The target was restriction endonuclease subunit S from the Terrabacteria group, possibly just one domain of it.

Target sequence: MATITFQIPDELALRLDPLKDELPQILMLGLREVEANPSNGFSGLTQILEFIASLPSPEEILALRLSDVLQAEIDTLLEKNRTEGLTPIEQRLWQQYEFVEHLVRIAKAQALLKLSEVA

Starting antibody Fv, with the heavy chain (HC) and light chain (LC) each numbered sequentially: VH: QVQLVQSGAEVKKPGSSVKVSCKASGGIWSSPYGVYSWVRQAPGQGLEWMGGIYLYEGVTNYAQKFQGRVTITADESTSTAYMELSSLRSEDTAVYYCARRQFMIPLAVWGQGTTVTVSS VL: DIQMTQSPSSVSTSVGDRVTITCRASQDIYDYLAWYQQKPGKAPKLLIYDADSLQSGVPSRFSGSGSGTDFTLTISTLQPEDFATYYCQQYLSEPLTFGGGTKVDIK

The two are predicted to dock like this:
Amino acid sequence: MATITFQIPDELALRLDPLKDELPQILMLGLREVEANPSNGFSGLTQILEFIASLPSPEEILALRLSDVLQAEIDTLLEKNRTEGLTPIEQRLWQQYEFVEHLVRIAKAQALLKLSEVA
Amino acid sequence: QVQLVQSGAEVKKPGSSVKVSCKASGGIWSSPYGVYSWVRQAPGQGLEWMGGIYLYEGVTNYAQKFQGRVTITADESTSTAYMELSSLRSEDTAVYYCARRQFMIPLAVWGQGTTVTVSS
Amino acid sequence: DIQMTQSPSSVSTSVGDRVTITCRASQDIYDYLAWYQQKPGKAPKLLIYDADSLQSGVPSRFSGSGSGTDFTLTISTLQPEDFATYYCQQYLSEPLTFGGGTKVDIK
């Protein structure tokens, strides 16, 4: 069991108070809704993480590109950032994309080192 | 709207230093994994990468030509990257750009540029 | 350091023409190659990344090709807004390096 603490608007707090015994289920349903959204990045990011975990060859790592779907989701967030700004949920999605990108960058750097040792 | 906003033009004397700022706007600064680079362009010349900063690692890397004269820093509280170039000479007269990485592409998003003129 | 050799240095051409610009890397950079457009007084704008992928919002008349050491940017039907200087840039390793640029001017 874990405790999570965060601030919410007073209006939302009033609506949730009579439902607090059901709050874990409400959060689980909300997570499922976010994960099922076609523009959510979880499925594309999962594929990248599974690829890295498969211990691919250095050549396979260097050839890794974003899927078209993931690229379109990134482009949508960039356009929204330019025009309206990102919501807190979208900011977290952006951070998840950049975390996975960080891992890919490290993997590609290691792949380049291994290829330079063979050459 | 420009997503990276740089500080204004500067006129400097030889031997002095200049510090150019680059402020990112919008939610892209919510990521601790930002990577920023500085590129300069002398009048009528091509583009020349000076160096960059990796925010998460806290690491900088500089082109050998500028090693020892350039310092790249960032202030996360203000969402601002900085480039300081010391011991200025007339050949340092250029437009200085900042740029941010977008997934594996290091120079994807560019600031508007800052003109630095070095003259006596 | 990876040197990028870009040609031609300039081309005089007309609206509607096909323009081809080449870029050669001093070593294998796989597909880690970007193309930029720069108009006078403006920052460079990313056109092509990963050698052949079109950046969002870039017209389809721009295309890129190549891998390894030899790369090409093609403008299929030149428009008035395409008169600019074009740069290739490798991002396989730091220091990041650019080609010398190709100025595309009105004939």
């Amino acid at each position: 069991m874990a405790t999570i603490t965060f601030q919410i608007p007073d209006e939302l707090a009033l609506r949730l108070d009579p439902l607090k015994d059901e709050l874990p289920q409400i959060l689980m349903l909300g997570l499922r809704e976010v994960e099922a959204n076609p523009s959510n990045g979880f499925s594309g990011l999962t594929q990248i993480l599974e690829f890295i975990a498969s211990l691919p060859s250095p050549e396979e790592i260097l050839a890794l590109r974003l899927s078209d779907v993931l690229q379109a989701e990134i482009d949508t967030l960039l356009e929204k950032n330019r025009t309206e700004g990102l919501t807190p949920i979208e900011q977290r999605l952006w951070q998840q994309y950049e975390f996975v990108e960080h891992l890919v960058r490290i993997a590609k750097a290691q792949a380049l080192l291994k290829l330079s040792e063979v050459a | 709207q420009v997503q990276l906003v740089q500080s204004g033009a500067e006129v400097k004397k030889p031997g002095s230093s200049v510090k150019v700022s680059c402020k990112a706007s919008g939610g892209i600064w919510s990521s601790p994994y930002g990577v920023y680079s500085w590129v300069r362009q002398a009048p009528g010349q091509g583009l020349e990468w000076m160096g960059g900063i990796y925010l998460y690692e806290g690491v900088t890397n500089y082109a050998q030509k500028f090693q020892g004269r350039v310092t790249i820093t960032a202030d996360e509280s203000t969402s601002t990257a900085y480039m300081e170039l010391s011991s200025l000479r007339s050949e340092d007269t250029a437009v200085y750009y900042c740029a941010r990485r977008q997934f594996m592409i290091p120079l994807a998003v560019w600031g508007q540029g800052t003109t630095v003129t070095v003259s006596s | 350091d990876i040197q990028m050799t870009q040609s031609p240095s300039s081309v005089s051409t007309s609206v509607g023409d096909r323009v081809t610009i080449t870029c050669r890397a001093s070593q294998d950079i796989y597909d880690y190659l970007a193309w930029y457009q720069q108009k006078p007084g403006k920052a460079p704008k990313l056109l092509i990344y990963d050698a052949d992928s079109l950046q969002s919002g870039v017209p389809s008349r721009f295309s890129g090709s190549g891998s390894g050491t030899d790369f090409t940017l093609t403008i299929s039907t030149l428009q008035p807004e395409d008169f600019a200087t074009y740069y290739c840039q490798q991002y396989l390793s730091e220091p990041l390096t650019f080609g010398g640029g190709t100025k595309v001017d009105i004939k």

Every structure and binding effect described here was predicted by computation rather than measured.

## Mutant 1

HC Y54I with LC Y49F left predicted binding about the same. In CDR-H2, Y54 had rested against target R105, which the smaller isoleucine only grazed, and nearby HC Y56 lost its contact with target H102. At LC framework position 49, tyrosine had hardly reached target Q71, whereas phenylalanine lay against both Q71 and L66. HC Q102 also gained contact with target I74, and LC D50 formed a salt bridge to target R65. The gains and losses may have canceled, and the starting sequence remained the working design.

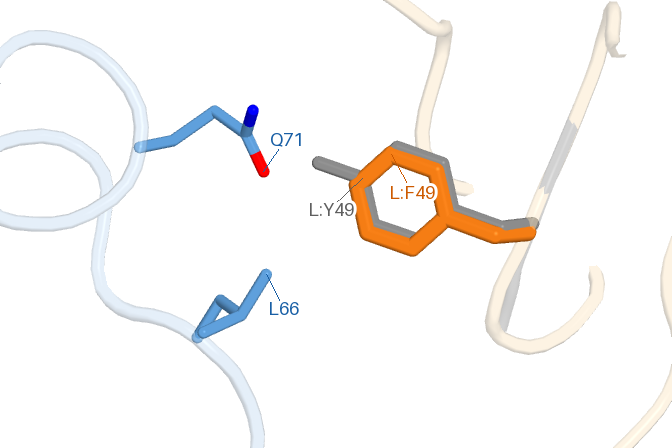
LC Y49F is shown near target L66 and Q71, with the old side chain gray, the new one orange and target residues blue. The close-ups each come from a single predicted structure, whose polar contacts are dashed; the description keeps to bonds found in a majority of the models.

## Mutant 2

Predicted affinity fell with HC R100N and LC S56R. R100 in CDR-H3 had formed a salt bridge with target E98, but the shorter, neutral asparagine found no lasting partner. In CDR-L2, the new arginine kept serine's contact with target D75 and added a salt bridge to E79. That new charge pair may not have made up for the lost one. Neither mutation was kept.

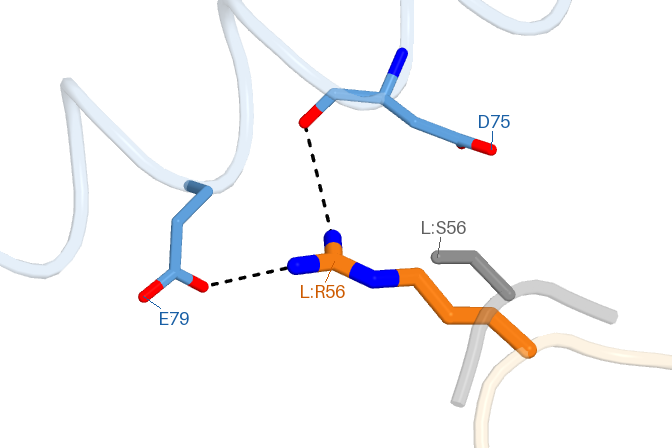
LC S56R is shown beside target D75 and E79.

## Mutant 3

HC S30V and HC Y33P, both in CDR-H1, made predicted binding much weaker. Position 30 had no persistent target contact as either serine or valine. The ring of Y33, however, had stretched across E98, F99 and H102 on a target helix, and proline reached only E98. HC F103 also lost its backbone hydrogen bond to target E101. Lost aromatic coverage was a plausible cause, although either mutation could have reshaped the loop. Both were dropped.

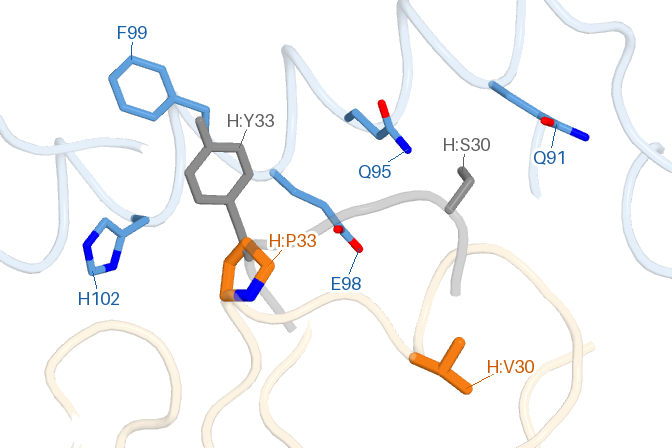
HC Y33P and HC S30V are shown with target Q91, Q95, E98, F99 and H102.

## Mutant 4

The combination of HC G34T and LC S56A was computed to be unfavorable. Position 34 in CDR-H1 had no regular contact with the target before or after, while alanine at LC 56 only brushed target D75, where serine had sat snugly. These small contact changes did not clearly explain the result. Glycine allows backbone angles that threonine resists, so loop strain was one possibility. The working design stayed unchanged.

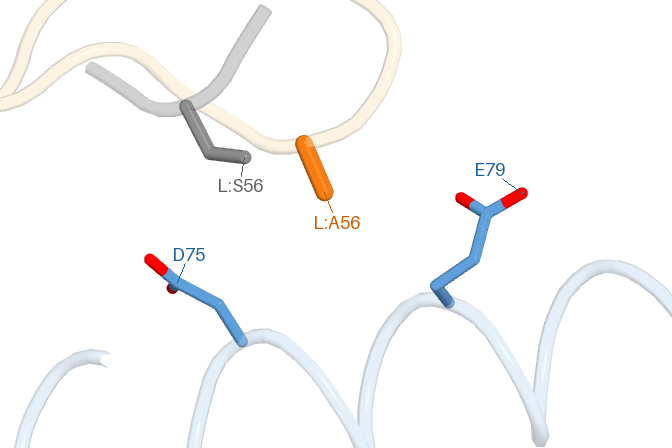
LC S56A is shown near target D75 and E79.

## Mutant 5

With LC Y30F and LC Y49F, predicted affinity increased. Each mutation removed a hydroxyl and preserved an aromatic ring. In CDR-L1, F30 lay against target L62 just as tyrosine had, and a less polar ring plausibly suited that leucine. Framework F49 made fuller contact with target Q71 than Y49 had. Y49F had also appeared in mutant 1 without a net gain, but its partner there was different, so the credit could not be divided. This mutant became the working design.

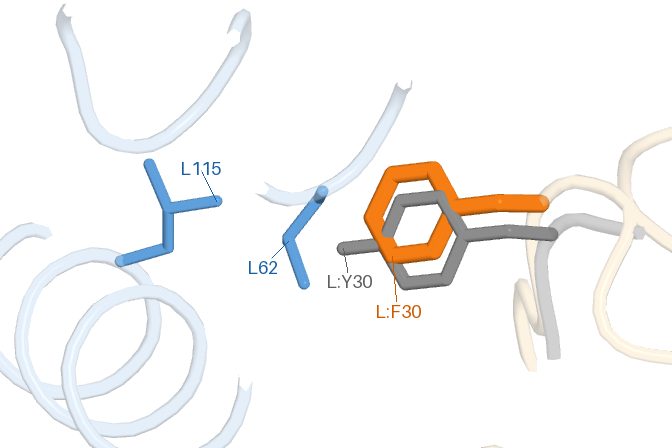
LC Y30F is shown with target L62 and L115.

## Mutant 6

HC Y33K plus LC D50R was far less likely to bind, by the model. No reliable bound arrangement emerged, so the new contacts were unknown. Lysine replaced the ring that had covered target E98, F99 and H102. In CDR-L2, D50 had leaned against target R65 and shared a backbone hydrogen bond with it, so arginine would have put one positive charge beside another. Either change could have disrupted the interface, and both were discarded.

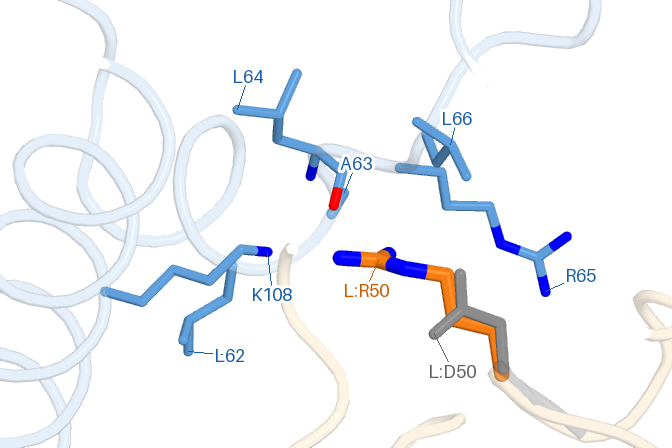
LC D50R, with the mutant overlaid on the earlier design's pose, is shown near target L62, A63, L64, R65, L66 and K108.

## Mutant 7

Predicted binding was weaker for HC Y56K with LC D31S. Lysine in CDR-H2 still touched target H102, though it lacked tyrosine's flat ring. In CDR-L1, serine lost the salt bridge that D31 had made with target R65 and replaced it with nothing. Elsewhere, HC R101 lost its salt bridge to target E101, and HC S31 lost contact with target E98. Poorer charge pairing on both chains probably contributed. The working design remained mutant 5.

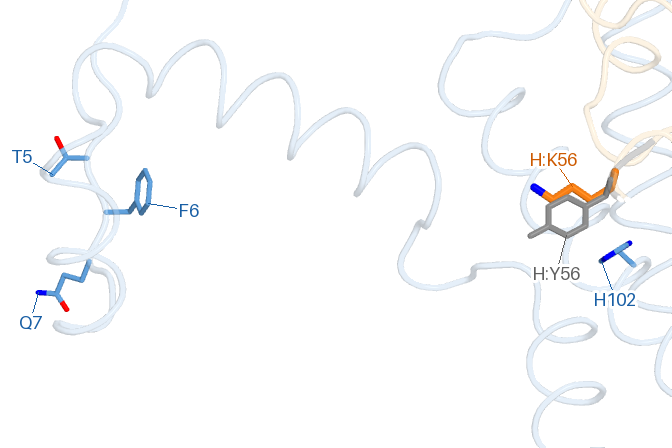
HC Y56K is shown with target T5, F6, Q7 and H102.

## Mutant 8

HC R101E, together with the reversion LC F49Y, lowered predicted affinity. R101 in CDR-H3 faced mixed charges, forming a salt bridge with target E101 while lying close to target R105. Glutamate swapped these relationships, pairing with R105 but sitting near the like charge of E101. HC E57 also lost its own salt bridge to R105, perhaps through competition. The restored LC tyrosine formed a hydrogen bond with target Q71, but the pair was not carried forward.

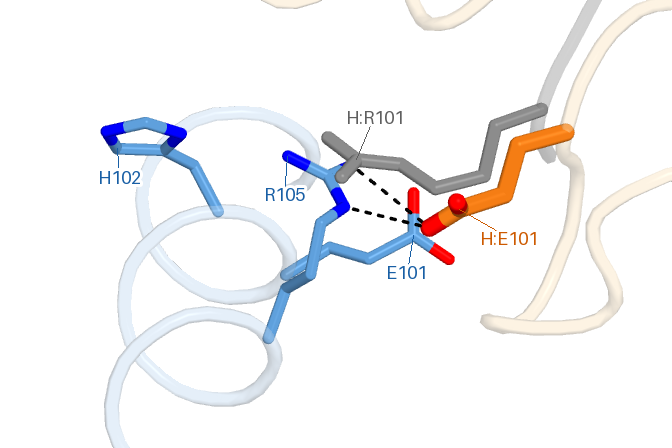
HC R101E is shown beside target E101, H102 and R105.

## Mutant 9

HC F103K and LC D50M strengthened predicted binding. In CDR-H3, F103 had contacted target L66, I74 and Y97, with backbone hydrogen bonds to Y97 and E101. Lysine gave up the Y97 and E101 interactions but stayed against L66 and I74 and added a salt bridge to target D75. Its hydrocarbon stem and charged tip seemed well matched to a greasy patch with an acidic edge.

In CDR-L2, methionine preserved both the close contact and the backbone hydrogen bond with target R65, so those did not require an acid. The new salt bridge was an appealing explanation for the gain, but neither mutation was tested alone. Both entered the working design.

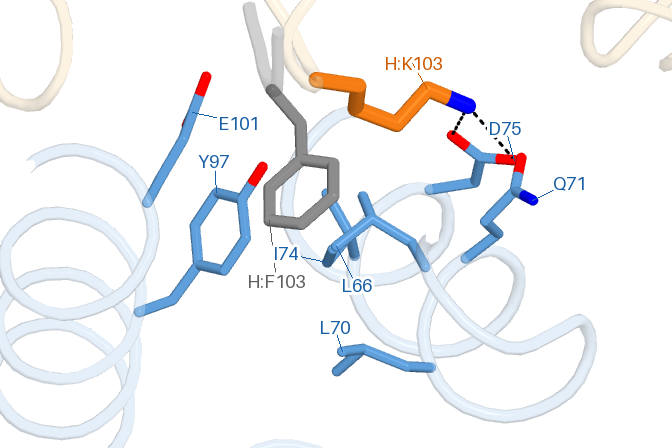
HC F103K is shown among target L66, L70, Q71, I74, D75, Y97 and E101.

## Mutant 10

Predicted affinity dropped sharply with HC Y33S and HC K103S. S33 made a hydrogen bond to target E98 but no longer covered F99 or H102. S103 had a backbone hydrogen bond to target E101, yet lost L66, I74 and the salt bridge to D75. Small polar residues apparently could not replace the surface buried by the larger side chains, and mutant 9 remained the working design.

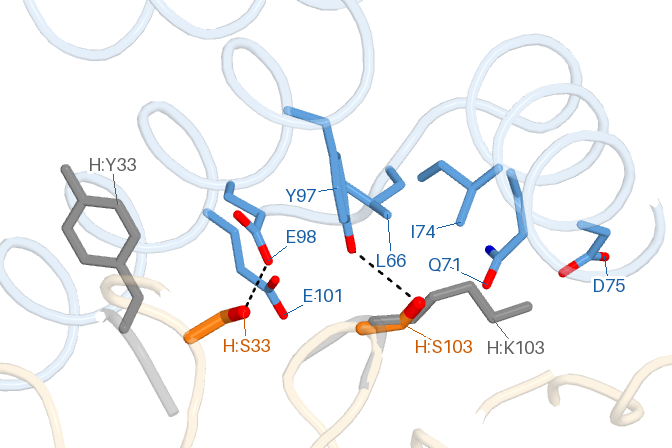
HC K103S and HC Y33S are shown with target L66, Q71, I74, D75, Y97, E98 and E101.

## Mutant 11

HC K103N paired with LC S93I gave weaker predicted binding. Asparagine still touched target L66 and gained hydrogen bonds to Y97 and E101, but it lost I74 and the charge pairing with D75. In CDR-L3, isoleucine merely skimmed target L112, as serine had. The contacts suggested that extra hydrogen bonds were a poor trade for lysine's reach and charge. Neither mutation was retained.

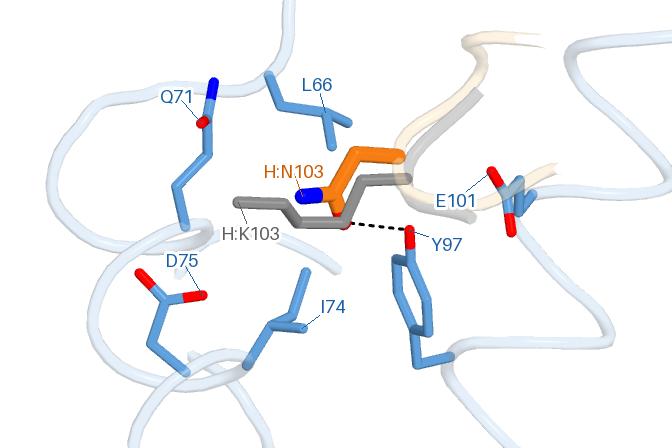
HC K103N is shown near target L66, Q71, I74, D75, Y97 and E101.

## Mutant 12

The model rated HC Y56K with HC K103R as less likely to bind. Arginine preserved lysine's contacts with target L66, I74 and D75 and added hydrogen bonds to Q71 and E101. Meanwhile, K56 kept target H102 but lost tyrosine's contact with P9, and HC R101 lost its salt bridge to target E101. That bridge had also vanished in mutant 7, which cast suspicion on the shared Y56K without clearing arginine. The working design was unchanged.

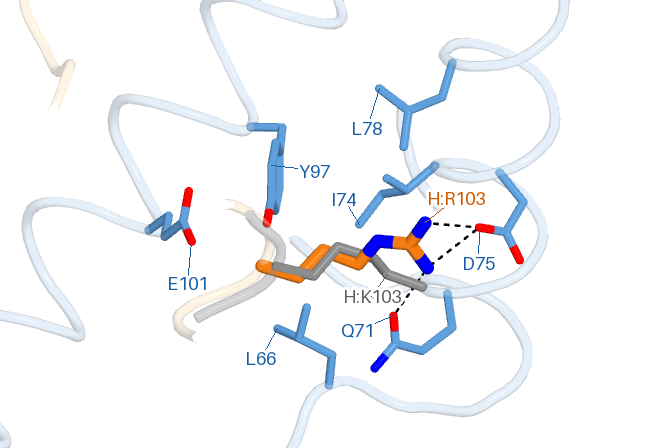
HC K103R is shown with target L66, Q71, I74, D75, L78, Y97 and E101.

## Mutant 13

For HC Y33H with HC R101D, predicted affinity decreased. Histidine stayed against target H102 and gained a backbone hydrogen bond to R105, but its smaller ring lost E98 and F99. Aspartate sat near the like charge of target E101 without the salt bridge to R105 that glutamate had managed in mutant 8. Reduced coverage and repulsion could both have contributed, and the pair was set aside.

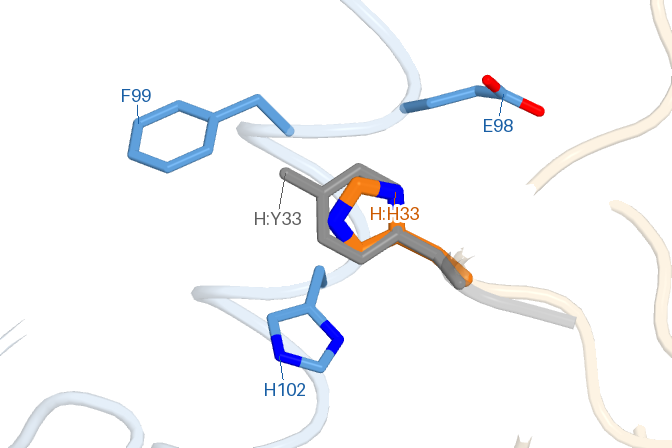
HC Y33H is shown beside target E98, F99 and H102.

## Mutant 14

HC R101H and LC Y32D were computed to be strongly unfavorable. Histidine made no sustained target contact, giving up the salt bridge to E101. In CDR-L1, Y32 had lain against target L62 and formed hydrogen bonds with its backbone and with K108. Aspartate formed a salt bridge to K108 but abandoned L62. HC K103 also lost target L66 and I74, and HC Q102 lost target L78, suggesting a wider shift of CDR-H3. Neither mutation was adopted.

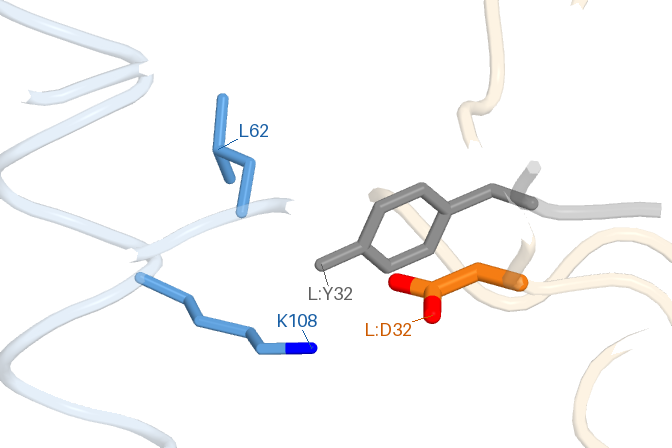
LC Y32D is shown with target L62 and K108.

## What the predictions favored

Mutant 9 was the best design overall, with stronger predicted binding than the start and a confidently modeled interface. It carried HC F103K and LC Y30F, Y49F and D50M.

Final sequence: VH: QVQLVQSGAEVKKPGSSVKVSCKASGGIWSSPYGVYSWVRQAPGQGLEWMGGIYLYEGVTNYAQKFQGRVTITADESTSTAYMELSSLRSEDTAVYYCARRQKMIPLAVWGQGTTVTVSS VL: DIQMTQSPSSVSTSVGDRVTITCRASQDIFDYLAWYQQKPGKAPKLLIFMADSLQSGVPSRFSGSGSGTDFTLTISTLQPEDFATYYCQQYLSEPLTFGGGTKVDIK

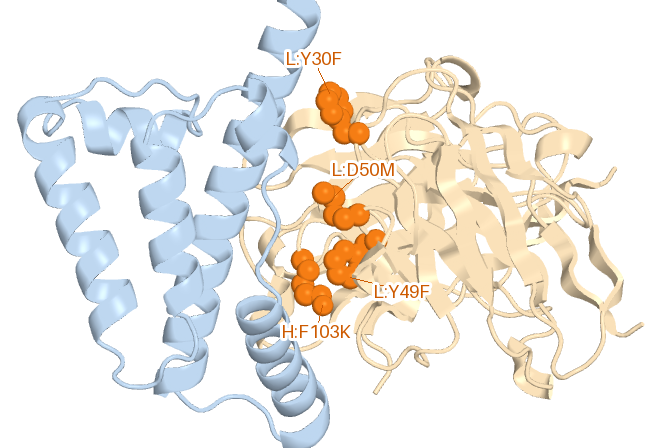
The final complex is shown with the target pale blue, the binder pale orange and side chains that differ from the start as orange spheres.

Because mutations came in pairs, each preference was an inference. The predictions favored large aromatics at HC 33 over target E98, F99 and H102, at HC 56 near target P9 and H102, and at LC 32 between target L62 and K108. Phenylalanine suited LC 30 against target L62 and LC 49 against target Q71.

Among charged residues, they favored lysine at HC 103, lying along target L66 and I74 to reach D75, and arginine at HC 101 opposite target E101. Acids at HC 57 and LC 31 and 52 complemented target R105 and R65, while neutral methionine fitted LC 50.

The changes to avoid were replacing those aromatics, shortening HC 103, making HC 101 acidic and placing a positive charge at LC 50 beside target R65. In these predictions, a new hydrogen bond or salt bridge was seldom enough when existing close contacts were lost.